Side-chain changes in a minibinder against a DsrE family protein from Imperialibacter

The target, a DsrE family protein (possibly a single domain of it): MEHRIVIQVEHYGSGLTARLADMQADLGAANIEVVLHGEAVRALIGDVQLPLVNSIIACQRALRSQQIDPEQLPAGVQVVPSGLAQIVRRQTEGWAYLKL

The starting minibinder, 93 residues long: SNEVVAMAELEFEANGTFIVLFVVLMEDGGYKVYLVVESDNGDSALFEYEYETLDVEALLDSLNFEEFIDDESAEELKEQWREQLEEFLRENQ

The binder laid its β-sheet across a target helix that displayed L84, A85, V88 and T92, a largely nonpolar surface edged by R89. The target's P81 and S82 led into that helix, and its R61, R64 and S65 formed a positively charged patch nearby. All structures and binding outcomes here were computed, and none was measured. Each variant was made from, and compared with, the best design up to that point, called the parent.

1. E38→Y replaced a glutamate on the binder's third strand that had rested against target R61 and S82 and hydrogen-bonded to S82 and the L84 backbone. Predicted binding deteriorated sharply after this change. No reliable bound arrangement emerged. A carboxylate suits the start of a helix, where backbone NH groups lack partners, and a bulky, neutral tyrosine probably could not fill that role.

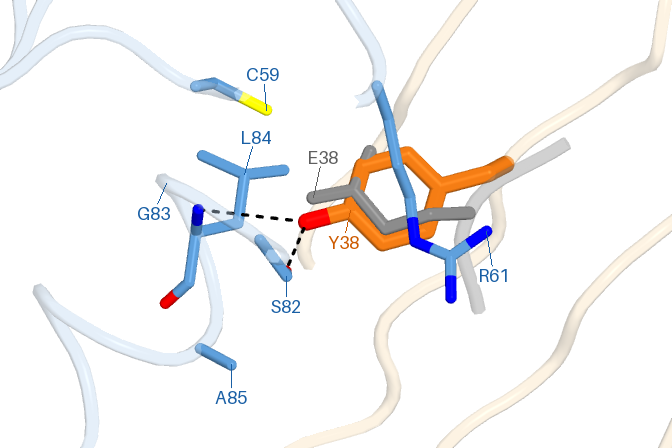
E38→Y, with the old side chain in gray, the new one in orange, and target residues including R61, S82 and L84 in blue. The close-ups each come from a single predicted structure, whose polar contacts are dashed; the discussion ignores those that don't recur across predictions.

2. L46→W enlarged a fourth-strand residue that had touched target V88. As a result, computed affinity held, and the parent was kept. The tryptophan reached target L84, I87, V88 and Y97, while binder Y34, V36 and E38 picked up contacts too. There was evidently room for a large ring, but the added contacts brought no clear benefit.

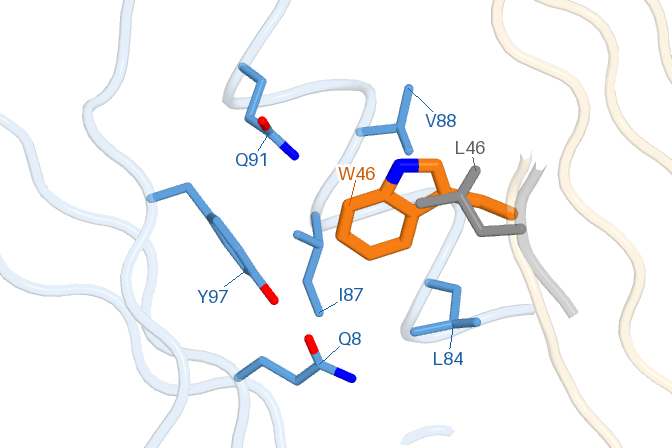
L46→W beside target L84, I87, V88 and Y97.

3. F18→I exchanged a second-strand ring that had lain against target R61, P81 and S82. According to the prediction, this variant bound better than the parent, and it became the new parent. Isoleucine kept the R61 and P81 contacts, binder E38 settled against target L84, and binder D40 gained a backbone-to-backbone hydrogen bond with target S65. A β-branched residue favors strand geometry, and its compact shape may have let the neighbors seat more closely.

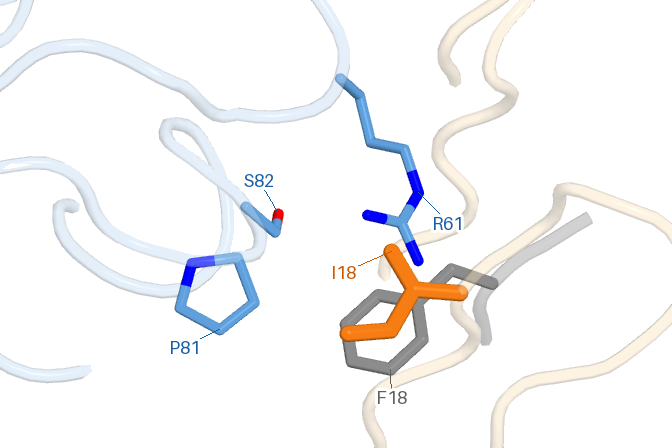
F18→I with target R61, P81 and S82.

4. F68→Y added a hydroxyl to a binder loop residue that had no lasting contact with the target. With this change, the modelled association seemed to hold, and the parent stayed. Tyrosine made no steady contact either, so a conservative swap away from the interface presumably had little to act on.

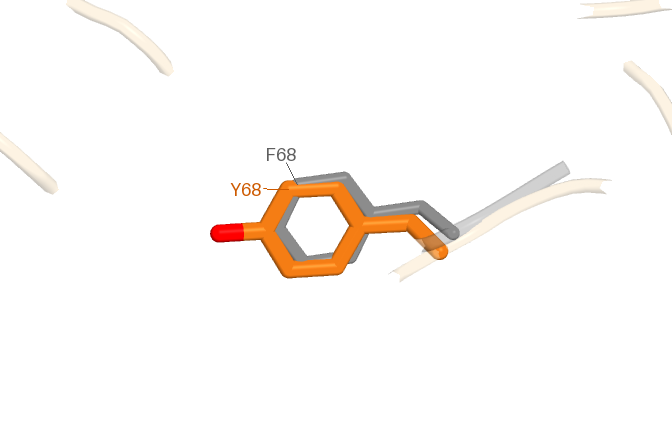
F68→Y, with no target residue near enough to be drawn.

5. M7→V shortened a first-strand side chain that had leaned on target T92. Following this change, the target was expected to be bound better than by the parent, and V7 was carried forward alongside I18. Valine only grazed T92, so the contacts did not explain the gain. One possibility is that its preference for strands steadied the sheet.

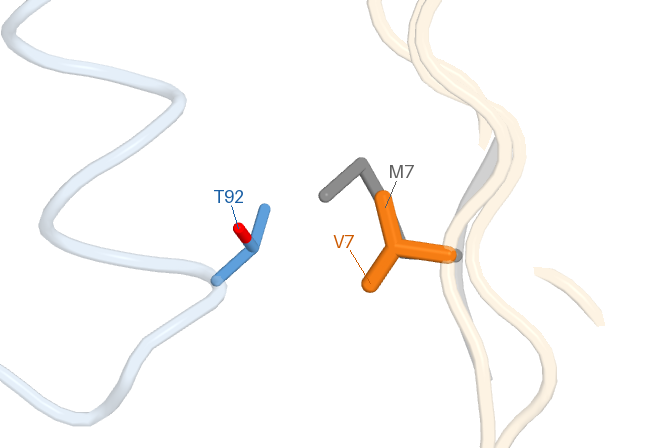
M7→V next to target T92.

6. E9→D/I18→K/F22→I/L46→K altered four interface residues. Binder E9 had formed a salt bridge with target R89, I18 had touched R61, F22 had covered A85, V88 and R89, and L46 had met V88. When these changes were made together, predicted binding went down steeply. The binder could no longer be placed with confidence. Lysines facing an arginine and a nonpolar patch were plausible liabilities, as were the shorter acid and the missing ring, but none could be singled out.

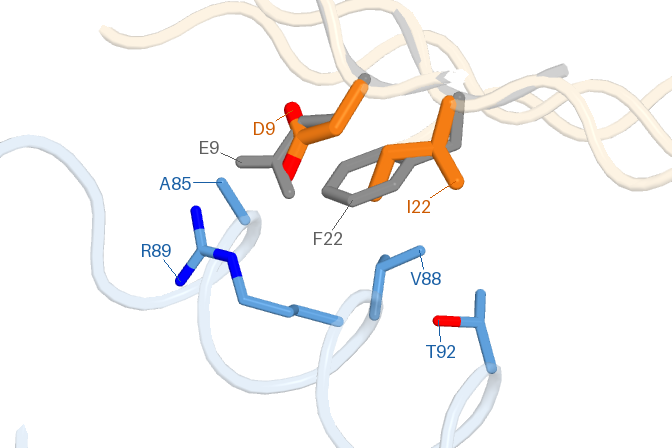
F22→I and E9→D laid onto the parent's pose, near target A85, V88, R89 and T92.

7. I18→P put proline at the second-strand position that had contacted target R61. Modelled binding deteriorated greatly afterward. Proline still touched R61, and the backbones of binder G16 and N41 gained hydrogen bonds to the target. However, binder E13 lost its salt bridges to target R61 and R64, and binder V36 came off target A85. Proline lacks a backbone NH and fits poorly in a sheet, so it likely distorted the surrounding strands.

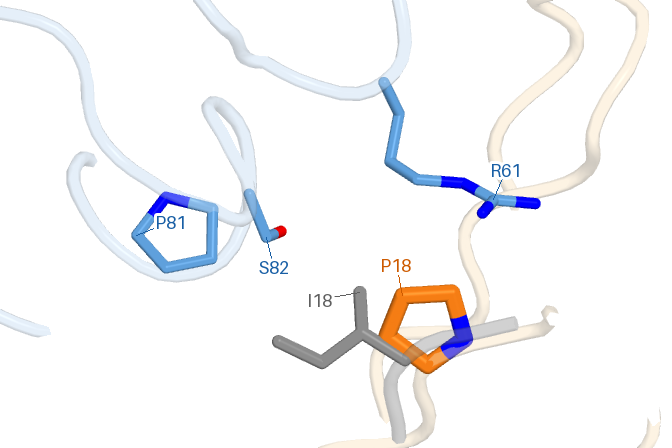
I18→P with target R61, P81 and S82.

8. V4→A/F22→Y/D40→N/A45→L combined peripheral and central changes. Binder V4 and A45 had only brushed target T92 and L84, respectively. F22 had covered target A85, V88 and R89, and D40 had paired with R61 and R64 while bonding to the S65 backbone. As a result of these changes, predicted affinity decreased sharply, and no dependable complex was found. Neutralizing D40 or pushing a hydroxyl against the helix could each have been costly, though this variant did not separate them.

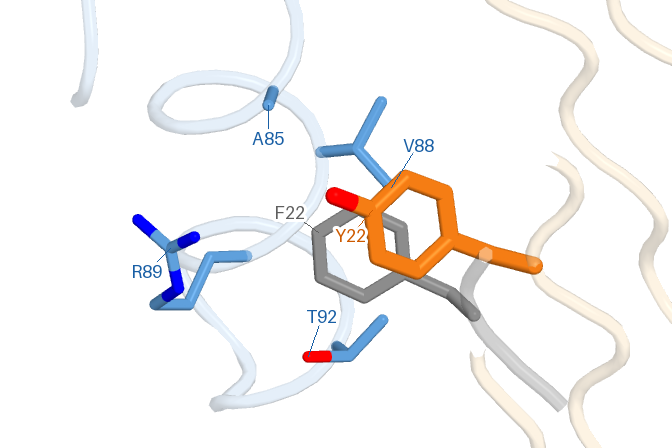
F22→Y against target A85, V88, R89 and T92.

9. A45→L alone enlarged the fourth-strand alanine that had skimmed target L84. According to the prediction, the variant bound about as well as the parent, which was retained. Leucine remained at the margin of L84. This suggested that the previous loss came from the other three changes, or from their combination with this one.

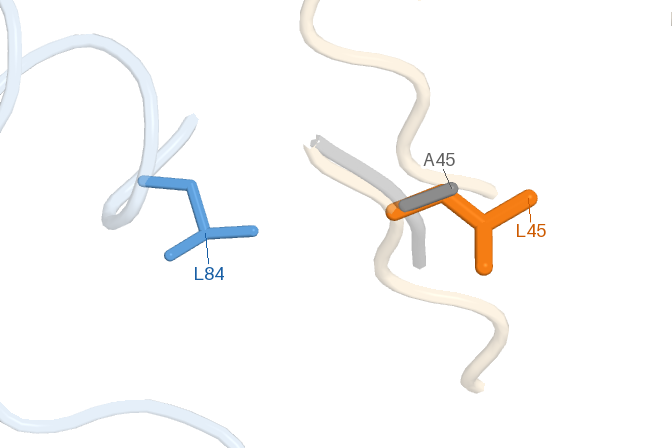
A45→L near target L84.

10. E11→Q/E13→D/E38→R/L46→I changed three acids and a leucine. Binder E11 had grazed target P81, E13 had formed salt bridges with R61 and R64, E38 had engaged R61, S82 and L84, and L46 had touched V88. Following these changes, the target was predicted to be bound far worse than by the parent. The model gave no trustworthy placement. E38→R was the natural suspect, since it put positive charge beside target R61 and tyrosine had already fared badly there, but the others may have contributed.

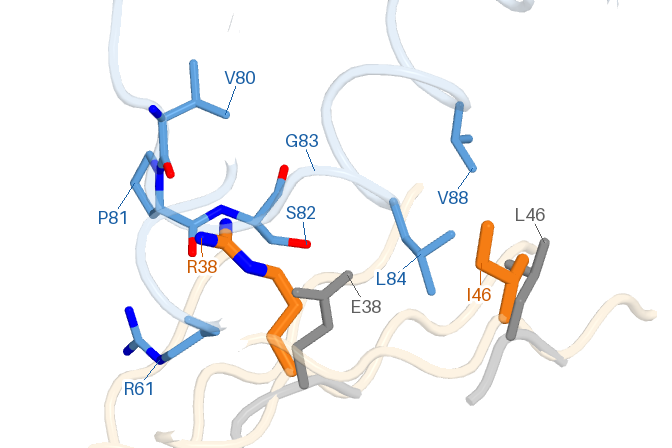
E38→R and L46→I laid onto the parent's pose, with target R61, S82, L84 and V88.

11. V36→I added one carbon to a third-strand residue that had sat against target L84 and A85. With the change made, computed binding stayed put, and so did the parent. Isoleucine kept both contacts and also reached target V88. As with tryptophan at binder position 46, extra nonpolar contact with this helix appeared to be tolerated without being rewarded.

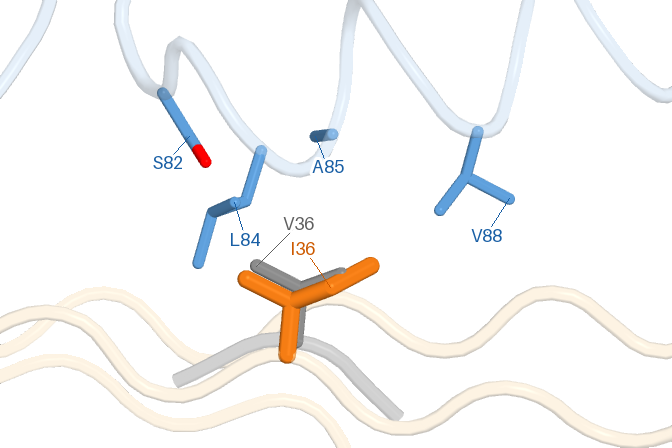
V36→I facing target L84, A85 and V88.

12. I18→M swapped the branched side chain on target R61 for a flexible, unbranched one. Predicted binding deteriorated after the swap. Methionine lay against target P81 instead, binder E13 lost its salt bridge to target R64, and binder D40 lost its packing against R64 and its backbone bond to S65. Together with phenylalanine and proline, this suggested that isoleucine helped to position the nearby acidic residues.

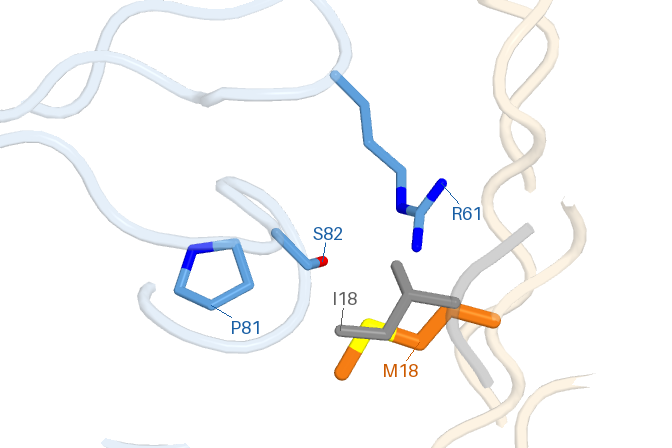
I18→M with target R61, P81 and S82.

13. F22→E/D40→S/N41→R/A45→V involved both parts of the site. Binder F22 had covered target A85, V88 and R89, D40 had held R61, R64 and S65, and N41 and A45 had lightly touched S65 and L84, respectively. As a result, modelled affinity decreased greatly, leaving no credible docked structure. A charge on the nonpolar helix face and a more positive loop beside the target's arginines both looked unfavorable, although their shares were unknown.

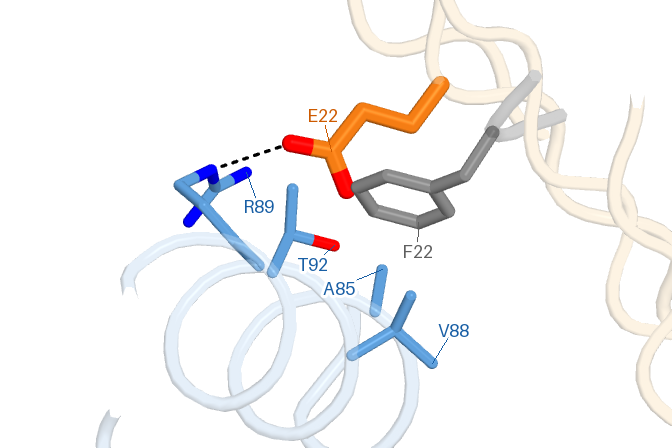
F22→E beside target A85, V88, R89 and T92.

14. F22→M replaced only the second-strand ring that had spanned target A85, V88 and R89. The prediction had this variant binding worse than the parent. Methionine reached the same three residues, so the contacts alone did not account for the loss. A flat, rigid ring probably covered them more fully and gave up less freedom on binding.

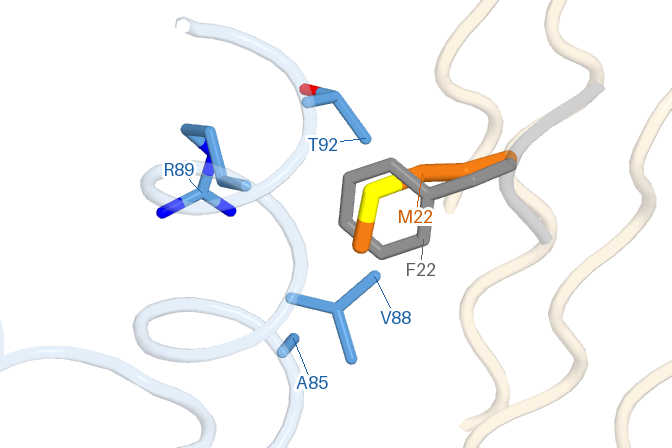
F22→M against target A85, V88, R89 and T92.

15. S39→D introduced an acid at a third-strand position that had only just reached target R61. With it, the predicted association seemed to hold, and the parent was unchanged. Aspartate stayed at the fringe of R61 without forming a salt bridge. The binder's G16 backbone gained a hydrogen bond to R61, while the links from binder E13 to target R64 and from binder D40 to target S65 were lost. Negative charge merely close to the arginines apparently added little.

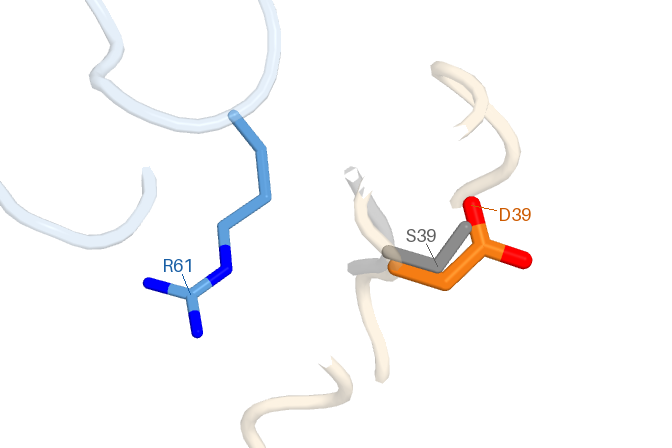
S39→D near target R61.

16. D40→Q lengthened and neutralized the loop residue that had formed salt bridges with target R61 and R64 and a backbone hydrogen bond with S65. Following this change, the target was expected to be bound worse than by the parent. Glutamine made only glancing contact with the arginines. Binder E13 also lost target R64, and binder E38 eased off target L84, although binder G16 gained a backbone bond to R61. A short acid here seemed to tie the loop to the basic patch.

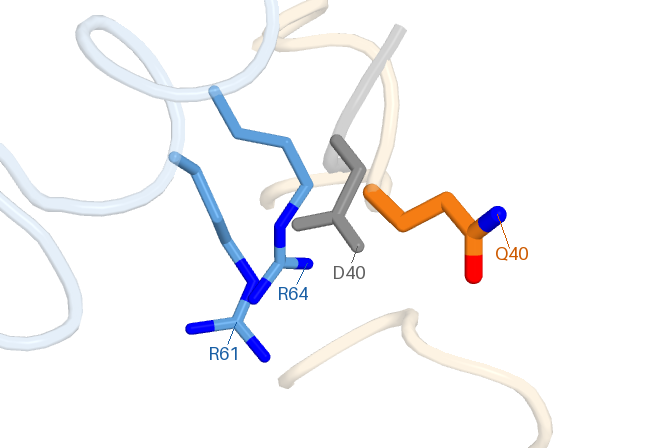
D40→Q with target R61 and R64.

17. V36→A/F47→K/L54→I/L85→I changed one interface residue, binder V36, which had touched target L84 and A85. The binder's F47 (fourth strand), L54 (a loop) and L85 (second helix) had made no steady target contact. When all four changes were made, predicted binding went up, and the variant became the parent. Alanine kept both contacts, and the other three stayed off the target. Binder V4 came to rest on target T92, while binder E13 lost its bridge to target R64. A closer fit or an adjustment within the binder's fold might have helped, but the contacts gave no clear explanation, and no single change could be credited.

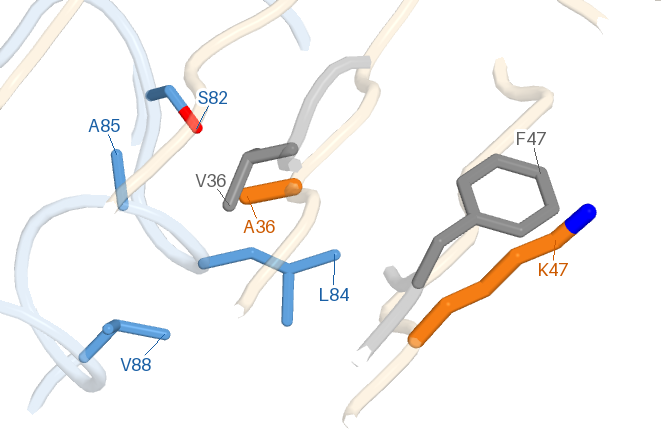
V36→A and F47→K, with target S82, L84, A85 and V88.

18. F22→R put a positive side chain where the ring had covered target A85, V88 and R89. Computed binding deteriorated severely after this change. Arginine still touched V88 and R89, but it left A85 and brought its charge close to that of R89. Binder V4 and L46 lost their contacts with target T92 and V88, respectively, while binder Y34 gained one with target Q91. Repulsion and poorer nonpolar coverage were the likely causes.

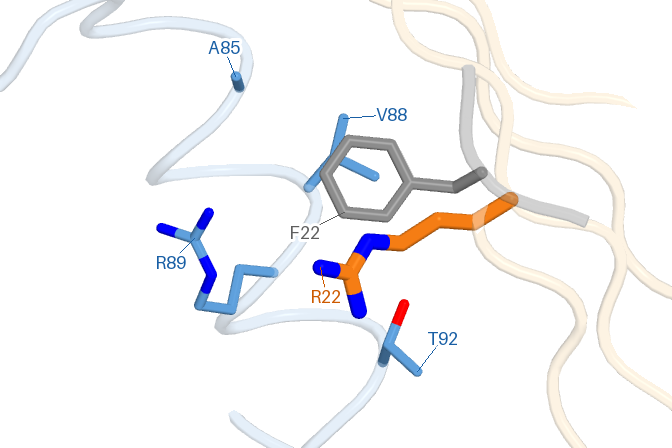
F22→R beside target A85, V88, R89 and T92.

The best design overall was variant 17, which carried M7→V/F18→I/V36→A/F47→K/L54→I/L85→I and was predicted to bind far better than the starting design, with a confidently modelled interface.

Its sequence: SNEVVAVAELEFEANGTIIVLFVVLMEDGGYKVYLAVESDNGDSALKEYEYETIDVEALLDSLNFEEFIDDESAEELKEQWREQIEEFLRENQ

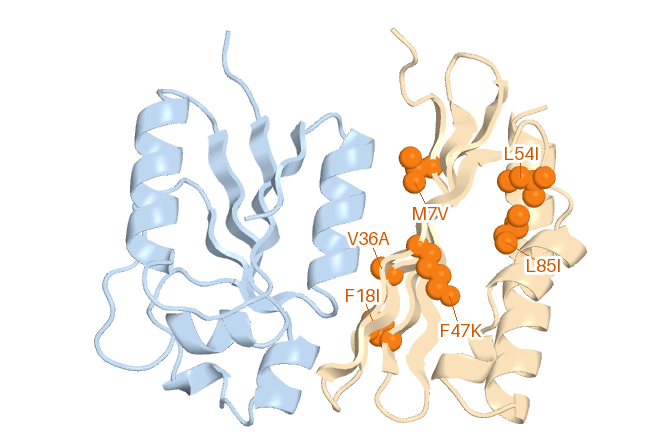
The whole final complex, with the target in pale blue, the binder in pale orange, and side chains that differ from the start as orange spheres.

The predictions favored a binder with a nonpolar sheet face over the target helix and precisely placed acids around it. Binder position 38 was best served by glutamate, which in the final model hydrogen-bonded to target H37 and S82 and to the backbone of G83 and L84. Position 40 favored aspartate, paired with target R61 and R64. Position 22 favored phenylalanine across target A85, V88 and R89, and position 18 did best with compact, β-branched isoleucine against target R61.

Binder V20, Y34, A36 and L46 completed the nonpolar face, with V4 on target T92. Positions 36 and 46 accepted larger hydrophobic residues without a predicted gain, and valine was preferred to methionine at position 7. Binder E9 and E13 supplied salt bridges to target R89 and R61, though neither was changed alone. The predictions argued against proline at 18, a flexible or positive replacement for the ring at 22, an aromatic at 38 and a longer, neutral residue at 40. Less directly, because the evidence came from combined changes, they also discouraged adding other positive charges opposite the target's arginines.